The site on this archaeal DtxR family iron (metal) dependent repressor posed a mixed chemical problem. An antibody Fv had to accommodate the long, positively charged side chains of arginine and lysine, exposed tyrosine rings, and a helical patch of small and polar residues.

Target sequence: MKTSEDREKYLESIDHFIREHGYARPLEIAEFLRVTPASVSQMLTKLSNDGLINYQKYRGMTISEKGMKVLENLNKKESSIYDLLKMVGCDEATAKEKACFFEHFIDDDLAEKFRNFTAKLKESKIDLPA

Starting Fv: VH: EVQLVESGGGLIQPGGSLRLSCVVSGFTVSSYWMSWIRQAPGKGLEWVSVIDLQGTTHYADSVKGRFTISRDSSQNTLYLQMNSLRAEDTAVYYCARIDLEEPAWGQGTLVTVSS VL: DIQMTQSPSPLSASVGDRVTITCQASQDINIFLNWYQQKPGKAPKLLIHDASNLQAGVPSRFSGSGSGTDFTFTISSLQPEDIATYYCQQDIAFPFTFGGGTKVEIK

Here is the predicted structure of the unmutated complex.
Amino acid sequence: MKTSEDREKYLESIDHFIREHGYARPLEIAEFLRVTPASVSQMLTKLSNDGLINYQKYRGMTISEKGMKVLENLNKKESSIYDLLKMVGCDEATAKEKACFFEHFIDDDLAEKFRNFTAKLKESKIDLPA
Amino acid sequence: EVQLVESGGGLIQPGGSLRLSCVVSGFTVSSYWMSWIRQAPGKGLEWVSVIDLQGTTHYADSVKGRFTISRDSSQNTLYLQMNSLRAEDTAVYYCARIDLEEPAWGQGTLVTVSS
Amino acid sequence: DIQMTQSPSPLSASVGDRVTITCQASQDINIFLNWYQQKPGKAPKLLIHDASNLQAGVPSRFSGSGSGTDFTFTISSLQPEDIATYYCQQDIAFPFTFGGGTKVEIK
């Protein structure tokens, strides 16, 4: 669990809890991601060392400016994949689930291609099957 | 200057109740994790309880249901309400600010539970 | 609960000796292990957090190492002022349990 995908998932969970509660707790992150408290503590230290969060045990955590840029990019990727999935006929739940999954595996160039493709389809008014 | 001053210890009979106080200065009691740690005479340290930044509390199994940690930001004081006291609760009780860079401890207050 | 086992206890050594105290956790605690020093009649003092990180003002003769379940605390050259009881404590999971302590004495 030490790939860039893992770092991105942790960052998203931290953002989720901060927005929902005003804070993020390591134990809640562990339950949410279904990982051990030891794994969470190790990853939080790594994210802090990488400059993505400001974290010190017992003082809480915040997402850094660099971390927020990673989240912004992930949101853009998610939106591009979501739009594509909806256009090819996926229902709302499937589109959300799969977009959230795939965003960790596509690069910026591919996400931009998806955005451009869906924009052209909307402009052309092609009626796609459900 | 950071200070933590415990009070409220004393001699009490089994089954009795006491409330310990820890008046802190140099910081706000709600801005740090705060904890009680105890040490029976001639024995090692035993973690008792903690209250986190959000006011969530945790307890050692030996005191759950009998002890309650709380704080009052207006008086800058941490409390430990101890009910149904037992002989094995006899100890010096330390108040502590939990922080990896700026830990701080009081000097302790003695609780003796004896008939 | 995570049990913390310290050894040796007690420990006798001469001034200038290298002193080693070990601490074993009953389960994996990663690096989340603290070392405290307590002198008679005083409150405990945190010396090391996260297995190896010295507190500000702690002499460099003190060190810690380890991860997982096995941890070591070392005084490279024992001084008279180091006579104390040393405790390990895990802070990965509640309750934040302490080891039984190691009393270091001058022989």

All structures were models, and each change in binding was a computational prediction that no measurement confirmed. Binder residues carry H: or L: for the heavy or light chain, while target residues have no prefix. Numbering is sequential along each chain, not by an antibody scheme.

In the starting model, the target's Y58 lay against H:W33, H:I98, H:L100, L:D91 and L:F96. Binder carboxylates met the basic residues around it: H:D52 paired with R25, L:D91 with K57, and H:D99, H:E101 and H:E102 with R59. The light chain also covered the helix bearing P37, A38 and S41.

The first mutant, L:I92V in CDR-L3, was predicted to strengthen binding. Valine kept isoleucine's contacts with P37 and A38, while L:N30 and L:F32 newly reached Q42. Removing a methyl group may have let the light chain settle closer to the helix. This mutant became the running best.

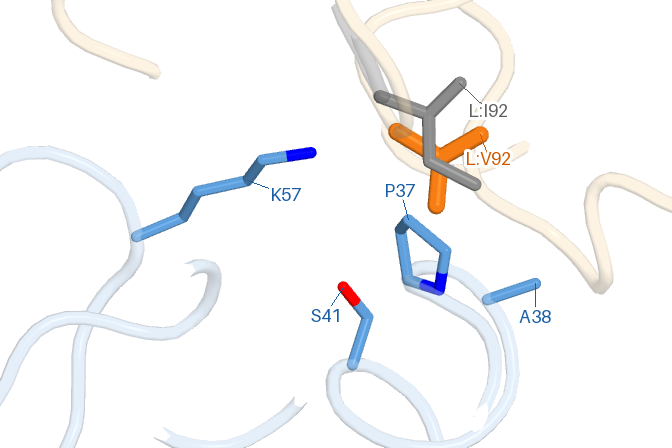
L:I92V beside the target's P37, A38, S41 and K57, with the old side chain in gray, the new one in orange and target residues in blue. In every panel, a dashed line is a polar contact in that particular model; the description keeps to bonds found in a majority of the models.

With H:L53F/H:D99Y, predicted binding was greatly reduced, and no reliable complex could be modelled. H:L53 in CDR-H2 had rested against R59, and H:D99 in CDR-H3 had formed a salt bridge to it. Crowding the arginine or removing its charged partner could each have been responsible, and neither mutation was kept.

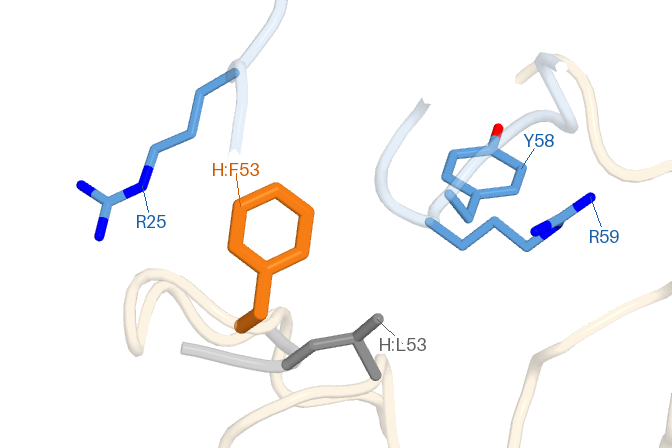
H:L53F with the target's R25, Y58 and R59.

The pair H:L100Y/L:F32L improved predicted binding. In CDR-H3, tyrosine lay against K57 and Y58 as leucine had in the running best. In CDR-L1, the new leucine kept the contact with S41 but exchanged Q42 for K57. L:D28 and L:N30 picked up A38, and L:N30 hydrogen-bonded to S41, although L:D91 lost its salt bridge to K57. A closer fit along the helix may have outweighed that loss, but the credit could not be divided between the mutations. Both were carried forward.

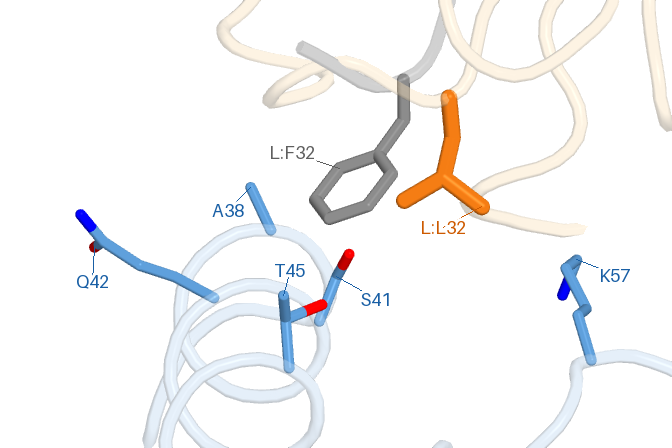
L:F32L with the target's A38, S41, Q42, T45 and K57.

L:F96M, in CDR-L3, made the modelled interaction weaker and was dropped. Methionine still touched Y58, but contacts of L:L32 with K57 and of L:A93 with P37 disappeared. A flexible chain probably supported the tyrosine and the surrounding loops less well than a flat, rigid ring.

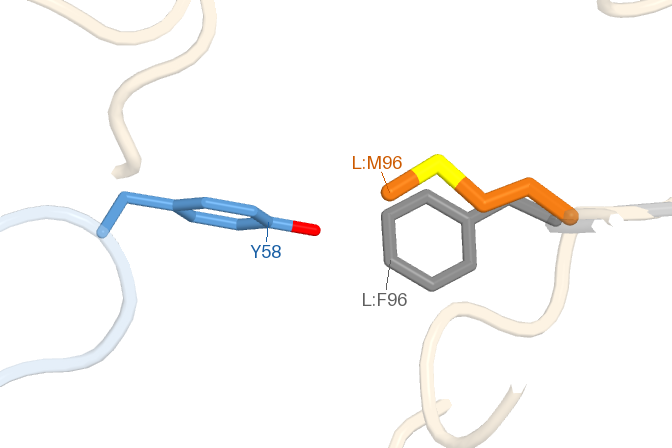
L:F96M next to the target's Y58.

H:Y100M left predicted binding essentially unchanged. Methionine retained the contact with Y58, while both this position and L:L32 let go of K57. An aromatic ring therefore seemed dispensable here, but with nothing gained, the running best kept tyrosine.

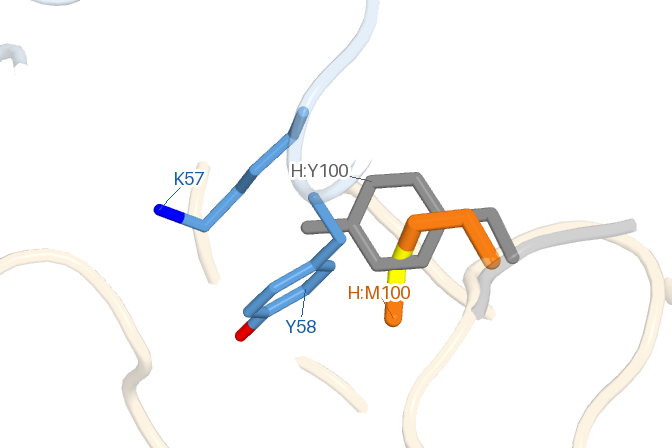
H:Y100M beside the target's K57 and Y58.

For L:D91I the predicted effect was strongly negative, with no trustworthy placement of the Fv. This CDR-L3 aspartate had nestled against K57 and Y58, making a backbone hydrogen bond with the lysine and a hydrogen bond to the tyrosine. Isoleucine's branched hydrocarbon could not replace a carboxylate's polar interactions, which probably explained the result. The aspartate stayed.

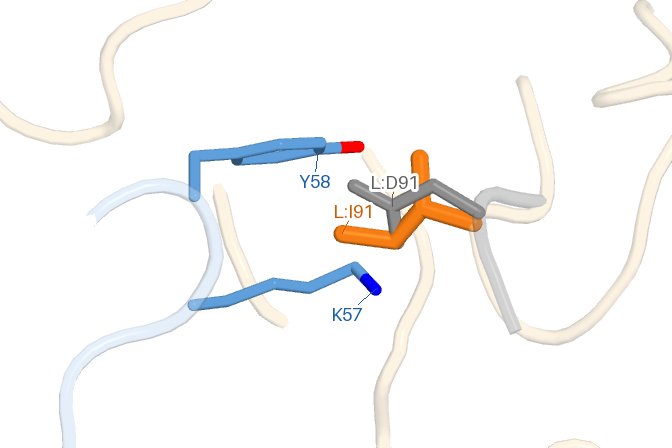
L:D91I, laid onto the earlier design's pose, with the target's K57 and Y58.

Predicted binding was much weaker for H:Q54G/L:D91G, which also lacked a dependable pose and was discarded. The glycines removed the side chain that had touched Y23 from CDR-H2 and the carboxylate beside K57 and Y58. Together with the isoleucine mutant, this pointed to a need for the aspartate itself, although the loss of H:Q54 or added backbone flexibility could have contributed.

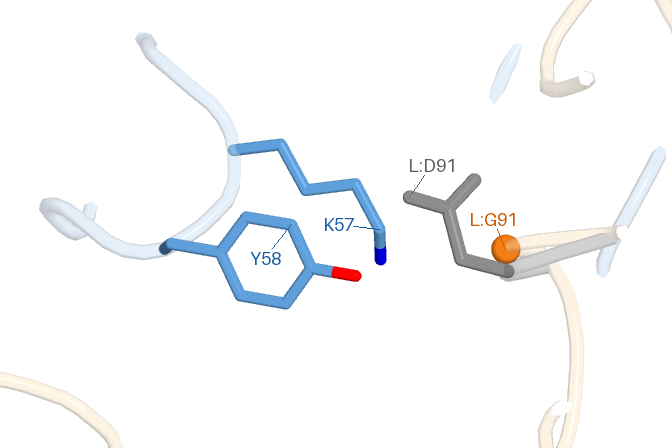
L:D91G, laid onto the earlier design's pose, with the target's K57 and Y58.

H:I98W was predicted to weaken binding severely. The CDR-H3 isoleucine had formed part of the wall around Y58, and with tryptophan the model gave no credible binding mode. The indole was presumably too large for that space, and isoleucine was retained.

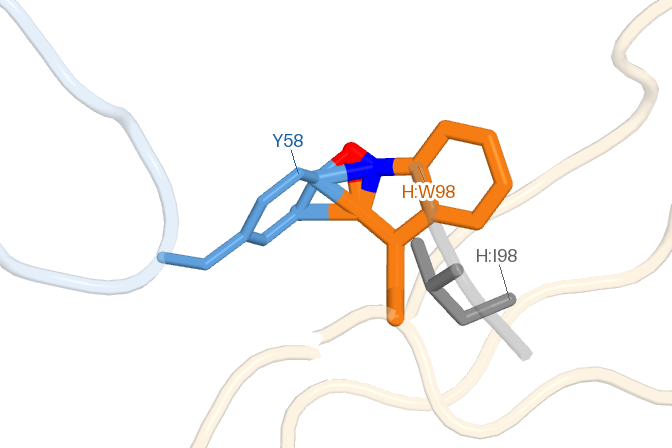
H:I98W next to the target's Y58.

With L:L32D, the modelled interaction got stronger. Leucine had merely leaned on S41 and K57, whereas aspartate hydrogen-bonded to the serine and formed a salt bridge with the lysine. L:D91 also regained its own salt bridge to K57. A short carboxylate appeared better matched than a hydrocarbon to a spot between a hydroxyl and an ammonium group. This mutant took over as the running best.

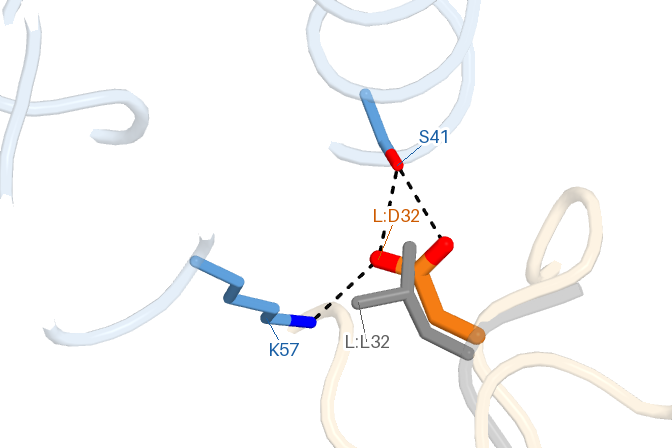
L:L32D with the target's S41 and K57.

H:T56V, in CDR-H2, had a neutral predicted effect and was not adopted. Replacing the hydroxyl with a methyl turned a hydrogen bond to R25 into a nonpolar contact. Either the hydrogen bond was worth little or the new packing made up for it.

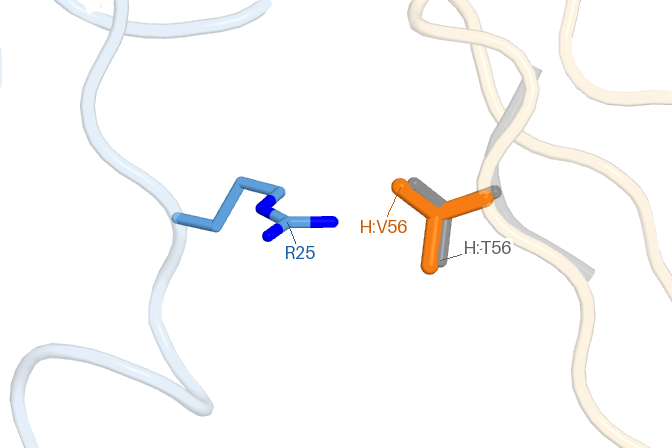
H:T56V beside the target's R25.

Predicted binding was about the same with H:Q54W/H:T56E. Tryptophan extended glutamine's contact with Y23 to R25 and G60, and glutamate replaced threonine's hydrogen bond with a salt bridge to R25, while L:N30 lost some packing against S41. The contacts did not make clear why this richer interface brought no gain, and the pair was set aside.

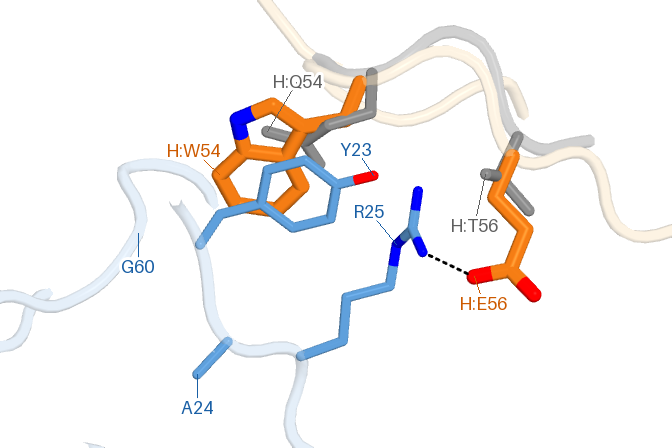
H:Q54W/H:T56E with the target's Y23, A24, R25 and G60.

L:A93T made no appreciable difference to predicted binding. Threonine touched P37 from CDR-L3 just as alanine had, so its extra atoms apparently found no useful partner. Alanine remained.

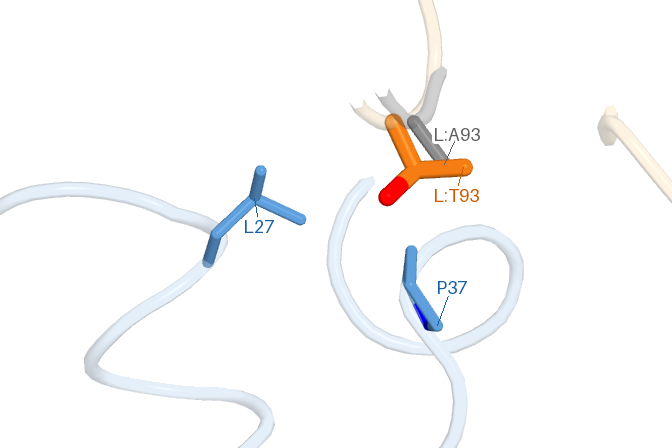
L:A93T near the target's L27 and P37.

For L:N30F, in CDR-L1, predicted binding was effectively unchanged. Phenylalanine covered A38, S41 and Q42 and reached on to T45, but gave up asparagine's hydrogen bond to S41. The gain and loss may have cancelled, and asparagine was kept.

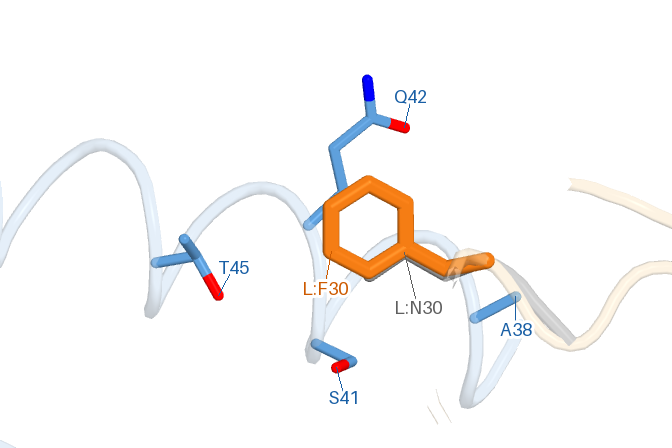
L:N30F with the target's A38, S41, Q42 and T45.

L:F96W left the modelled interaction about as strong as before and was not taken up. The indole lay against Y58 as the phenyl ring had, though L:D91 lost some packing with K57. Set beside the methionine mutant, this suggested that an aromatic face mattered here more than ring size.

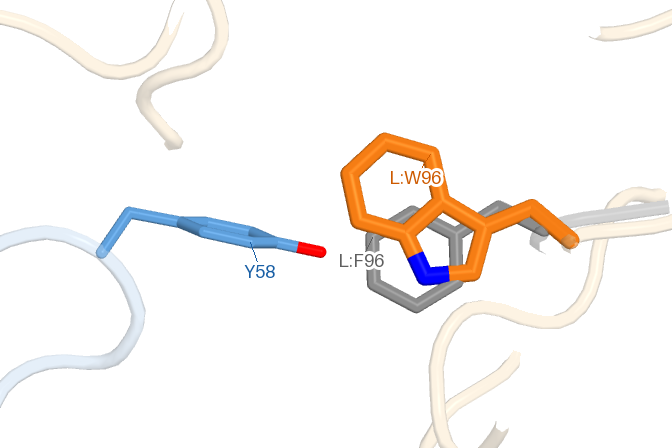
L:F96W next to the target's Y58.

The best design overall was thus the L:L32D mutant, which differed from the start by H:L100Y/L:F32D/L:I92V. Its predicted binding was far stronger than that of the starting Fv, and its interface was modelled with confidence.

Final Fv: VH: EVQLVESGGGLIQPGGSLRLSCVVSGFTVSSYWMSWIRQAPGKGLEWVSVIDLQGTTHYADSVKGRFTISRDSSQNTLYLQMNSLRAEDTAVYYCARIDYEEPAWGQGTLVTVSS VL: DIQMTQSPSPLSASVGDRVTITCQASQDINIDLNWYQQKPGKAPKLLIHDASNLQAGVPSRFSGSGSGTDFTFTISSLQPEDIATYYCQQDVAFPFTFGGGTKVEIK

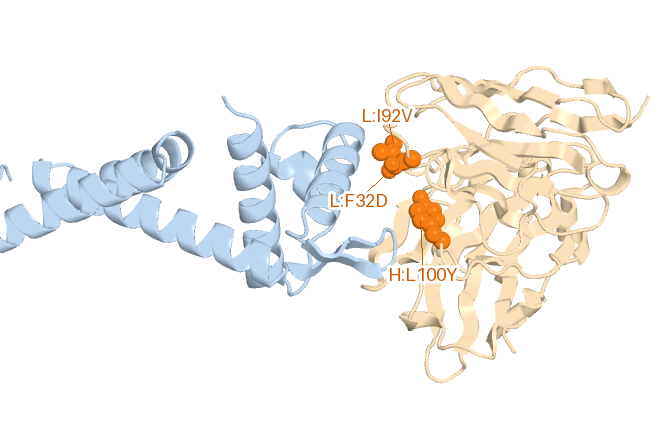
The whole final complex, with the target in pale blue, the binder in pale orange and side chains that differ from the start as orange spheres.

Taken together, the predictions favored a binder built around K57 and Y58. The tyrosine was best enclosed by H:W33, H:I98, an aromatic residue at L:96 and a sizeable side chain, tyrosine or methionine, at H:100. The lysine called for aspartates at L:91 and L:32, which also hydrogen-bonded to Y58 and S41, respectively. Against P37 and A38, valine at L:92 was preferred to isoleucine. Acidic partners for the arginines persisted, H:D52 for R25 and H:D99 and H:E102 for R59, though none was tested alone. H:56, L:30 and L:93 tolerated the alternatives tried, without predicted benefit. The changes to avoid, according to the models, were removing the L:91 carboxylate, putting tryptophan at H:98, replacing the L:96 ring with methionine, and introducing aromatics at H:53 and H:99 together.